Side-chain replacements in a nanobody designed against a MerR-type protein

The target was an HTH merR-type domain-containing protein from Bacillota, possibly a single domain of it.

Target sequence: MTISEVSTKFDLSQDTLRYYERIGLIPPVNRNKNGIREYTEEDCKWVDFIKCMRQSAGLPVEVLIEYVGLFQQGGPED

Starting nanobody (VHH), numbered sequentially along the chain: QVQLVESGGGLVQPGGSLRLSCAASGFTSSPAIIYWVRQAPGKGPEWLSHMSLSGRTSKYTDSVKGRFTISRDNAKNTLYLQMNSLKPDDTAVYYCVALSAYTPPGHYWGQGTQVTVSS

The two are predicted to dock like this:
């Protein structure tokens, strides 16, 4: 899926999706040969999870970044 | 089956103490992160405290700093919250929440334990 398609599906702005990736709230998204973000099904699971966790319990961003970092090699270090 | 079970709640006078426990079971490995949240009547959930995965650092919301202490026993898969100098404003249902390590992303909530602080 493209960033535009993900933005529509989860009702999140493209800037929010880029921000999530930049700060490590979601794992890094692969780019295709043209340098365009290609969201996988797994990437979409992370986007949905982070949206839900932010909405339901007000969990601090720092905790979610720590969590993502455990399972991703390319995530930002804290 | 994955379960989180809180215990240790009850009725206590202002200035009193309680220790909450959160027992995790049914995990094939320990949860990646486990933390405490409370929900007072008519209010949204409030994150209280978590411990870093290394166990080296603990973080607290401002309203409980200096009064509450988070700890864990990894051998028992149990998280604790020692609550001292309790106030009527601490009255809430207290939950533990776990973020899954085995099939990320994922989360689990306990059923909660009631804490009531009243004279």
């Amino acid at each position: 899926m493209t960033i535009s398609e993900v933005s529509t599906k989860f009702d999140l702005s493209q800037d929010t999706l880029r921000y999530y990736e930049r700060i490590g709230l979601i794992p890094p998204v692969n780019r295709n040969k043209n340098g365009i973000r290609e969201y996988t099904e797994e990437d979409c699971k992370w986007v949905d999870f982070i949206k839900c966790m932010r909405q339901s319990a007000g969990l601090p961003v720092e905790v979610l970044i720590e969590y993502v970092g455990l399972f991703q090699q390319g995530g930002p270090e804290d | 089956q994955v379960q989180l079970v809180e215990s240790g709640g009850g009725l206590v006078q202002p200035g009193g103490s309680l220790r909450l426990s959160c027992a995790a079971s049914g995990f094939t490995s320990s949860p990646a992160i486990i933390y405490w949240v409370r929900q007072a009547p008519g209010k949204g959930p409030e994150w209280l405290s978590h411990m870093s995965l290394s166990g080296r650092t603990s973080k607290y919301t401002d309203s409980v700093k200096g009064r509450f202490t988070i700890s864990r026993d990894n051998a028992k898969n149990t998280l604790y919250l020692q609550m001292n100098s309790l106030k009527p404003d601490d009255t809430a249902v207290y939950y533990c929440v776990a973020l899954s390590a085995y099939t990320p992303p994922g989360h689990y909530w306990g059923q909660g334990t009631q804490v009531t602080v009243s004279s």

All the structures and binding effects described here were predicted by computation, and none was measured.

The first mutant, G to L at position 106 in CDR3, was disfavored by the calculation. In the parent, meaning the best design so far, G106 made a backbone hydrogen bond to the target's Y67. The mutant had no reliable pose. Glycine takes little room and allows unusual backbone angles, so a branched, nonpolar leucine may have crowded this part of the loop.

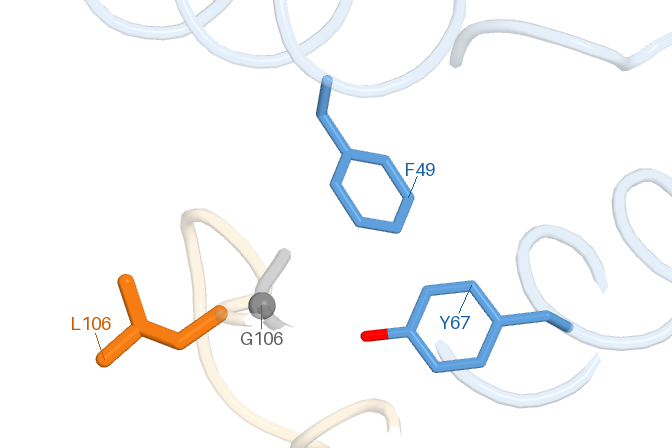
G to L at position 106 near target F49 and Y67, with the old side chain gray, the new one orange and target residues blue, as in all the close-ups. Dashes in these pictures mark polar contacts in a single prediction; the description keeps to bonds found in a majority of the models.

Replacing S with F at position 100, also in CDR3, made the modelled interaction weaker. S100 likewise hydrogen-bonded to target Y67 through its backbone, and with phenylalanine the complex could not be placed with confidence. A rigid ring may have been hard to accommodate while keeping that backbone in position.

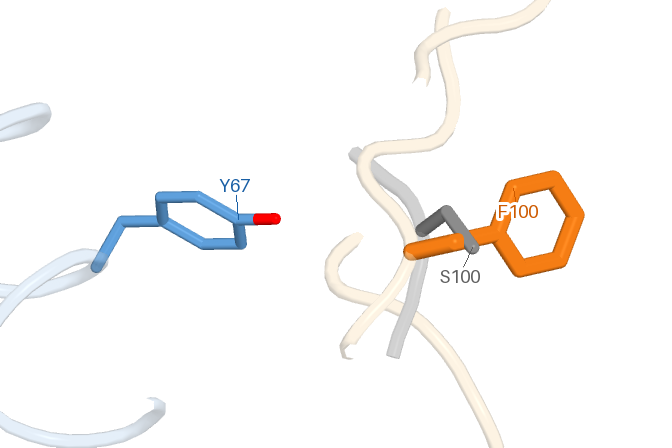
S to F at position 100, with target Y67.

With L to R at position 99, the modelled interaction became much weaker. The parent's leucine, in CDR3, rested against the ring of target Y67, whereas the arginine mutant found no convincing binding mode. A long, charged side chain is costly to bury and probably suited this largely nonpolar patch poorly.

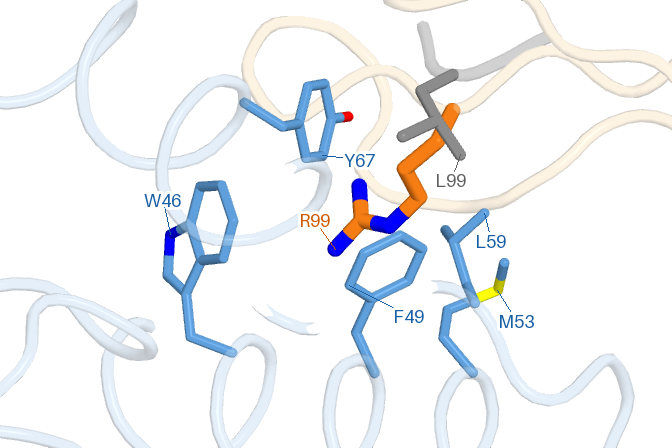
L to R at position 99, laid onto the parent's pose, with target W46, F49, M53, L59 and Y67.

Combining I to M at position 33 with H to V at position 107 left the modelled interaction about the same. In CDR1, methionine covered target V63, E66 and Y67 just as isoleucine had. In CDR3, the smaller valine kept histidine's contact with target M53 but no longer reached F49. Nearby contacts were traded, with binder T103 meeting target F71 as binder P104 left it. The parent was retained.

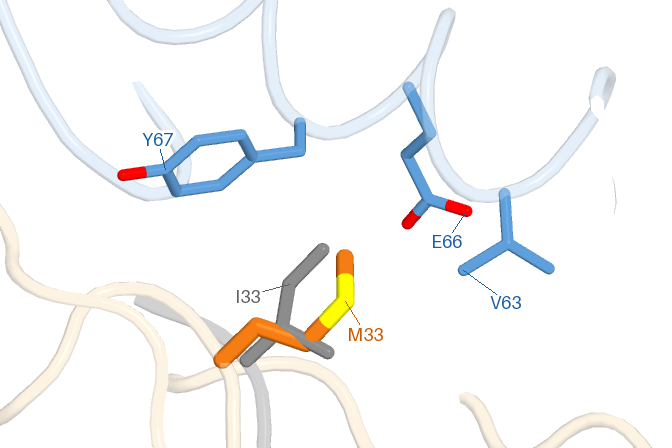
I to M at position 33, with target V63, E66 and Y67.

The calculation disfavored a mutant carrying I to W at position 33, S to H at position 52 and L to I at position 99. In the parent, I33 lay against target V63, E66 and Y67, S52 in CDR2 grazed E66, and L99 touched Y67. No dependable pose emerged for the mutant. Tryptophan's bulk was a plausible problem, but the three effects could not be separated.

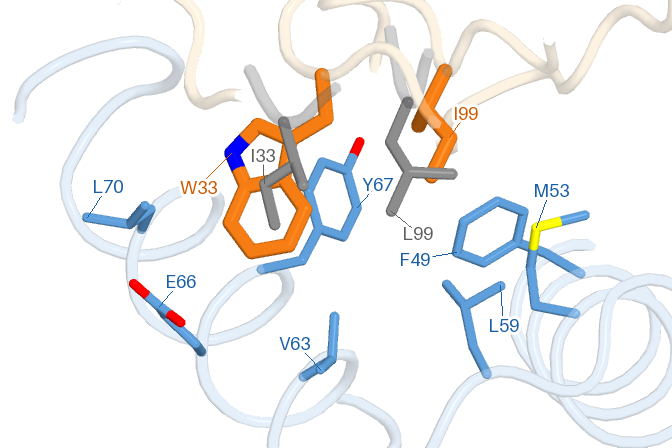
I to W at position 33 and L to I at position 99, with target residues including F49, V63, E66 and Y67.

Three CDR3 replacements, L to I at position 99, S to V at position 100 and H to Y at position 107, together weakened the modelled interaction. The original residues had engaged target Y67, F49 and M53, and the mutant's placement was too uncertain to compare. Isoleucine and valine both branch next to the backbone, which could have restricted the loop's shape, though the larger ring at 107 may also have mattered.

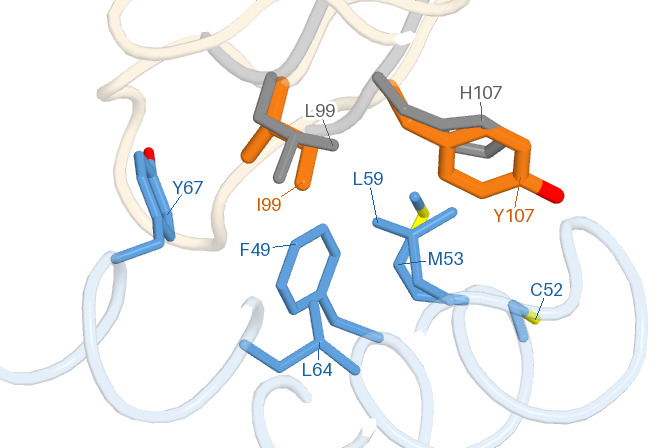
L to I at position 99 and H to Y at position 107, with target residues including F49, C52, M53 and Y67.

S to N at position 52 together with S to R at position 100 made no appreciable difference to the calculation, and the parent stayed. Asparagine turned a glancing contact with target E66 into a hydrogen bond, but neighboring binder L53 lost its backbone bond to E66 and its contact with L70, perhaps cancelling the gain. R100 preserved the backbone bond to target Y67. Size alone was therefore unlikely to explain the earlier trouble with phenylalanine, since a long, flexible side chain fitted here.

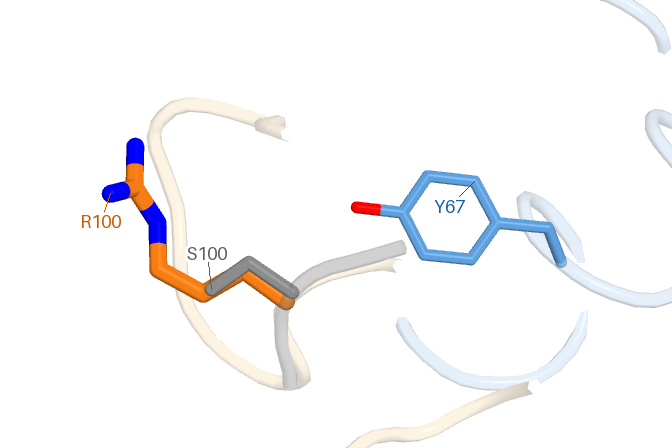
S to R at position 100, with target Y67.

A to G at position 32 plus H to W at position 50 was neither favored nor disfavored by the calculation. Neither alanine nor glycine at 32, in CDR1, touched the target steadily. In CDR2, tryptophan kept histidine's contact with target V63 and extended to E66, while binder I33 reached target L70. The extra contact brought no clear predicted benefit, and the pair was not kept.

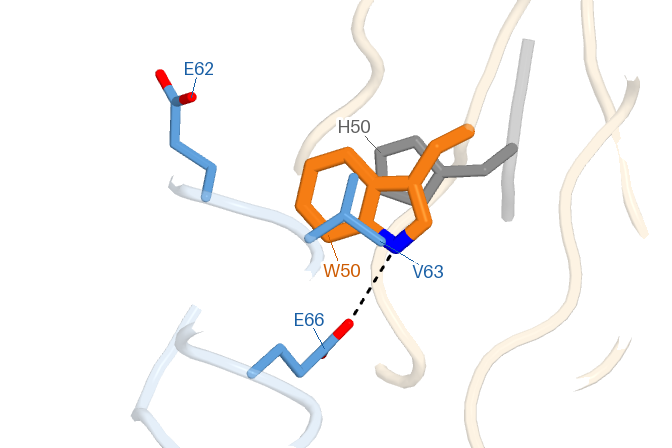
H to W at position 50, with target E62, V63 and E66.

The modelled interaction grew stronger with L to H at position 53, in CDR2. Leucine had touched target E66 and L70 and made a backbone hydrogen bond to E66. Histidine kept only the L70 contact, but binder H50 now hydrogen-bonded to E66. A more polar residue may have suited this spot beside an acidic side chain and let the loop settle differently. This mutant became the parent.

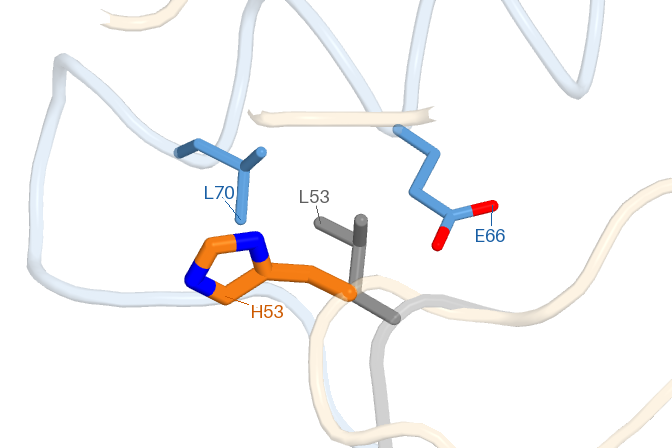
L to H at position 53, with target E66 and L70.

A mutant with H to L at position 53, L to N at position 99 and G to D at position 106 was disfavored by the calculation. The pose shifted. Position 53 lost target L70, position 99 moved from target Y67 to F49, and position 106 gave up its backbone bond to Y67. Binder framework residues V37 and P45 met target A57 and S56, respectively, while CDR1 lost contacts. Undoing the histidine probably contributed, so this result said little about either CDR3 replacement alone.

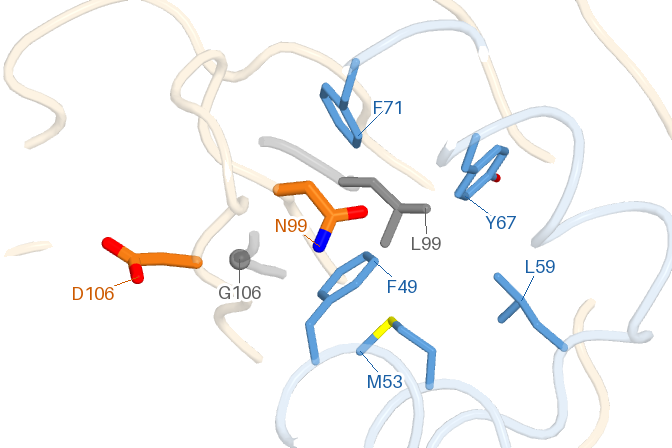
L to N at position 99 and G to D at position 106, with target F49, M53, L59, Y67 and F71.

The calculation favored the combination of Y to R at position 102, T to F at position 103 and G to D at position 106. Neither Y102 nor T103 had held a steady contact. Now F103 lay against target E42, K45 and W46, where a ring could cover both the tryptophan and the nonpolar stems of the charged residues. R102 only brushed target F71, and D106 traded glycine's backbone bond for light contact with F49 and Y67, showing that glycine was not indispensable. The phenylalanine was an attractive explanation, but it was never tested alone. All three replacements passed into the parent.

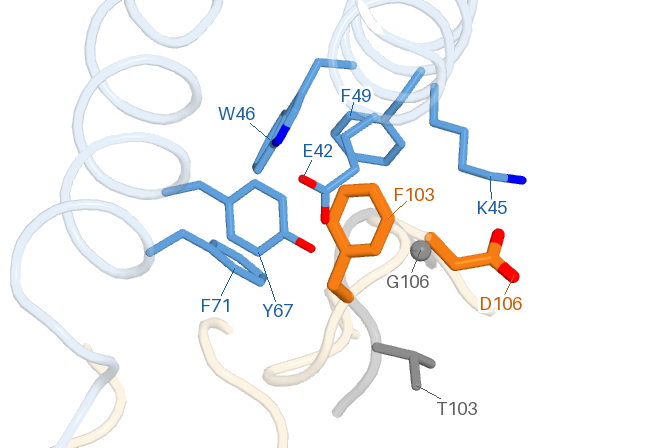
T to F at position 103 and G to D at position 106, with target E42, K45, W46, F49, Y67 and F71.

I to L at position 33, H to L at position 53 and H to Y at position 107 jointly gave a weaker modelled interaction. L33 only skimmed target L59 and V63, where isoleucine had sat firmly on V63, E66 and Y67. H53, which in this parent touched target P76, gave way to a leucine that hardly reached L70, and binder H50 lost its bond to E66. Y107 added target F49 to the existing M53 contact, apparently too little to compensate.

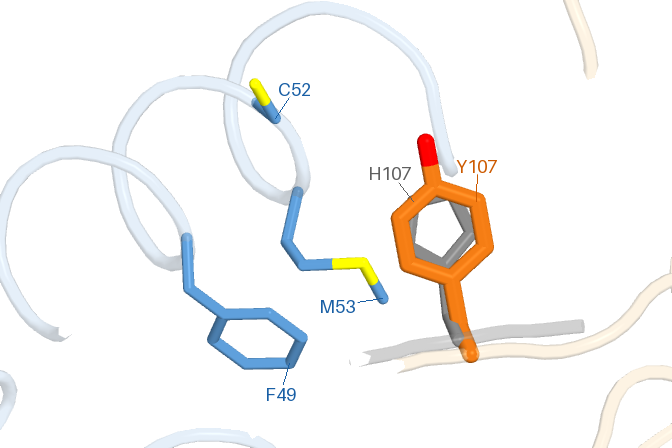
H to Y at position 107, with target F49, C52 and M53.

Pairing L to N at position 99 with A to M at position 101 strengthened the modelled interaction. Alanine had scarcely reached target F71, whereas the long, flexible methionine spread across Y67, L70 and F71, a good chemical match for that hydrophobic surface. N99 touched target F49 as well as Y67. Binder V37 and P45 again met target A57 and S56, and A32 and I33 lost contacts. A similar exchange had accompanied N99 before, suggesting that it helped reposition the nanobody, although the predicted gain belonged to the pair. Both replacements were carried forward.

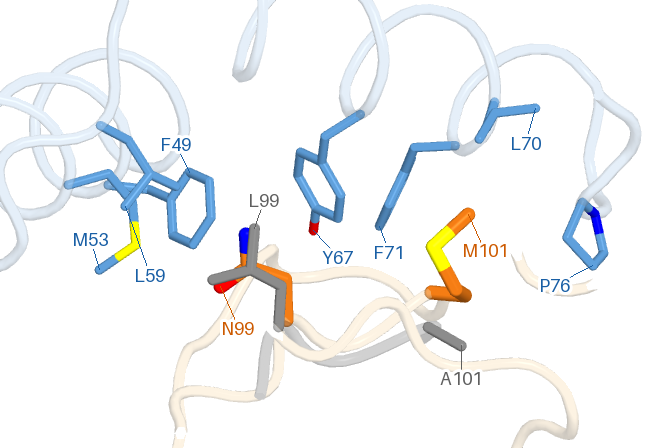
L to N at position 99 and A to M at position 101, with target residues including F49, Y67, L70 and F71.

S to G at position 100 with H to F at position 107 was disfavored by the calculation. Glycine kept the backbone bond to target Y67. Phenylalanine touched target F49 and M53 but missed C52, which histidine reached in this parent. Binder V37 also left target A57, and N99 left F49. A looser backbone or a differently seated ring could have caused these losses.

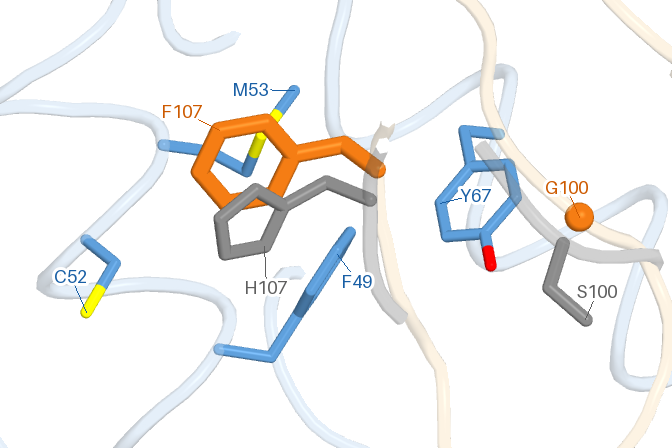
H to F at position 107 and S to G at position 100, with target F49, C52, M53 and Y67.

On its own, H to L at position 53 made the modelled interaction weaker. Both residues touched target P76, and binder I33 even regained target E66, so the contacts did not explain the result. It did confirm that the calculation preferred histidine to leucine here in two different backgrounds.

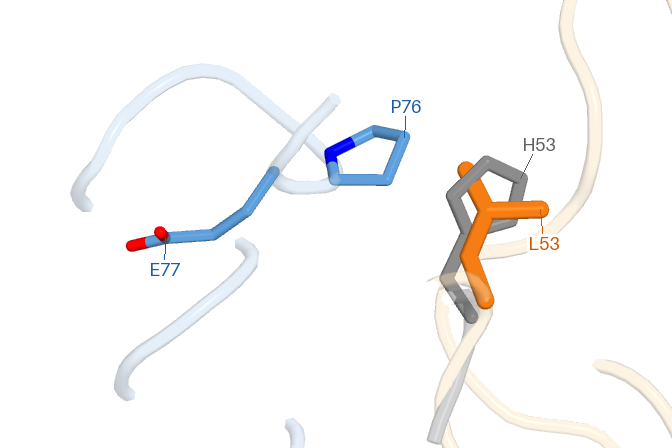
H to L at position 53, with target P76 and E77.

The calculation strongly disfavored N to H at position 99 combined with R to T at position 102 and P to S at position 105. The parent's N99 touched target F49 and Y67, R102 grazed F71, and P105 sat against W46 and F49. The mutant yielded no trustworthy pose. A larger residue at 99 and the loss of proline's rigid, nonpolar ring were both possible causes.

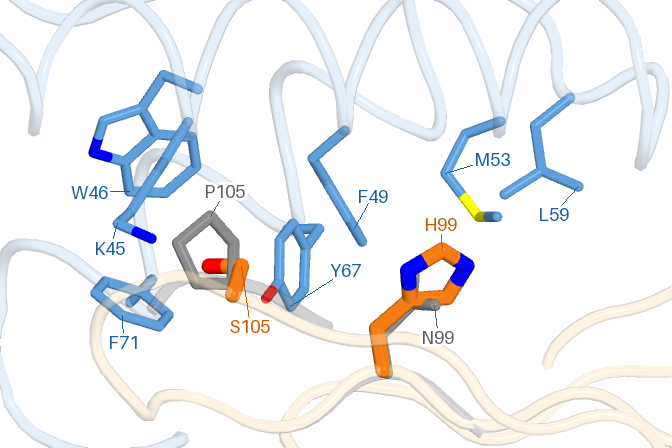
P to S at position 105 and N to H at position 99, laid onto the parent's pose, with target residues including W46, F49 and Y67.

N to Q at position 99 left the modelled interaction far weaker. Glutamine carries the same amide on a chain one carbon longer, and it still touched target F49 and Y67, although binder V37 lost target A57. That modest change hardly accounted for so large an effect. Together with the arginine result, it suggested that this site had little room for extra length.

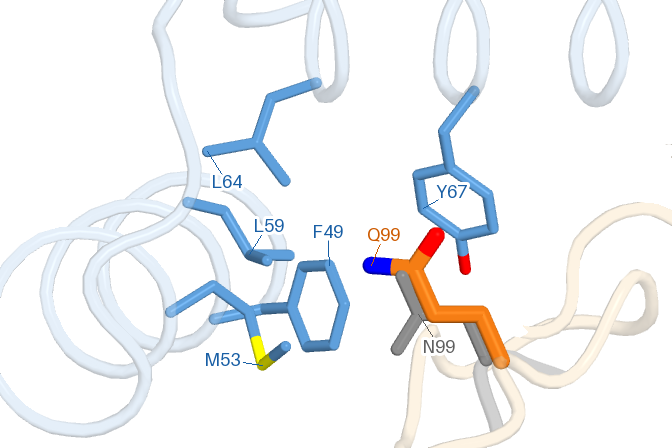
N to Q at position 99, with target F49, M53, L59, L64 and Y67.

When H to L at position 53 was joined by M to V at position 101, the modelled interaction weakened. Position 53 stayed on target P76, but the short valine touched target G75 in place of methionine's Y67, L70 and F71. Losing that hydrophobic cover looked costly, yet L53 had been disfavored alone, so valine's share was uncertain.

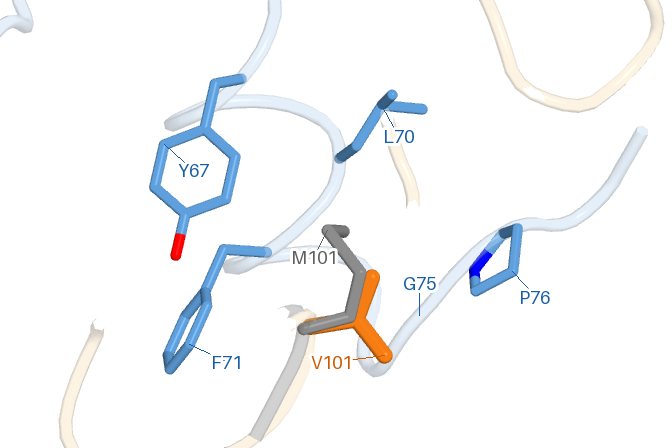
M to V at position 101, with target Y67, L70, F71, G75 and P76.

P to T at position 105 was disfavored by the calculation. Threonine kept proline's contacts with target W46 and F49 and added K45, while binder P104 gained contacts of its own. However, the hydrogen bonds from binder H50 to target E66 and from binder S100 to target Y67 disappeared, as did binder Y35's contact with target V63. Proline may have held CDR3 in a shape that supported the wider interface.

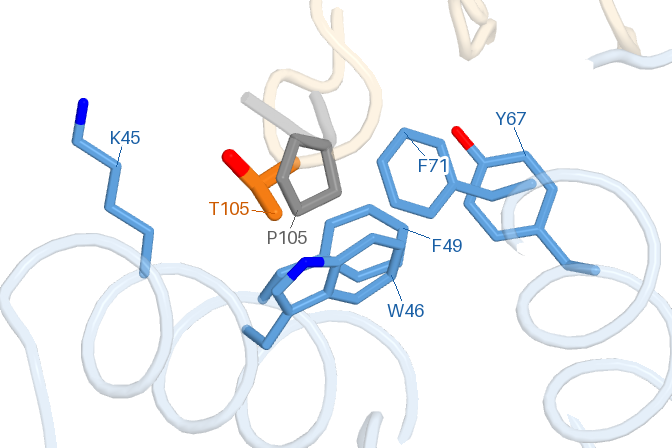
P to T at position 105, with target K45, W46, F49, Y67 and F71.

The best design overall was the parent formed by adding N99 and M101, which also carried H53, R102, F103 and D106. Its modelled interaction was much stronger than that of the starting nanobody, although confidence in the predicted interface was only moderate.

Final sequence: QVQLVESGGGLVQPGGSLRLSCAASGFTSSPAIIYWVRQAPGKGPEWLSHMSHSGRTSKYTDSVKGRFTISRDNAKNTLYLQMNSLKPDDTAVYYCVANSMRFPPDHYWGQGTQVTVSS

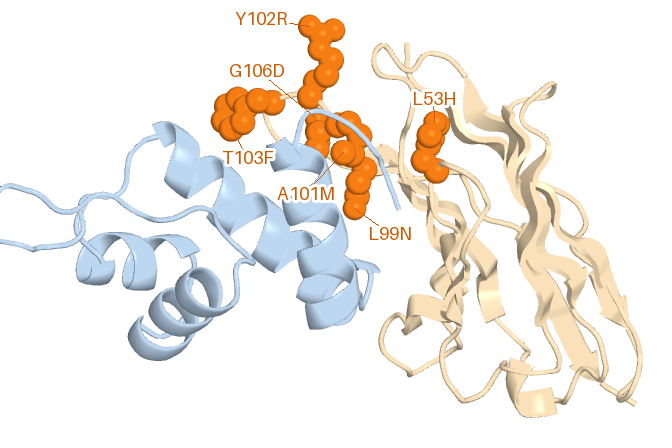
The whole final complex, with the target pale blue, the binder pale orange and the side chains that differ from the start as orange spheres.

For this target, the predictions favored a CDR3 that covered the aromatic and hydrophobic faces of the helices. In the best design, a long, nonpolar M101 lay across target Y67, L70 and F71, and an aromatic F103 met E42, K45 and F71. A compact N99 sat by target F49 and Y67, while S100 bonded to Y67 through its backbone. Rigid P105 rested on target W46 and F49, and H107 on F49, C52 and M53. The replacements at 99, 101 and 103 were favored as parts of combinations, so their individual worth remained uncertain.

Around this core, the predictions favored polar CDR2 residues toward the target's acidic groups, with H50 bonding to E66, S52 and S54 bonding to D78, and H53 beside P76. Binder I33 touched target Y67. Nonpolar and aromatic binder residues Y35, V37, P45, W47 and W109 covered the target's S56, A57, L59, P60 and V63.

The calculation argued most strongly against long side chains such as arginine or glutamine at position 99. It also disfavored leucine at 53 or 106, phenylalanine at 100 and threonine in place of proline at 105. Added contacts did not reliably strengthen the modelled interaction, especially when they came at the expense of existing hydrogen bonds.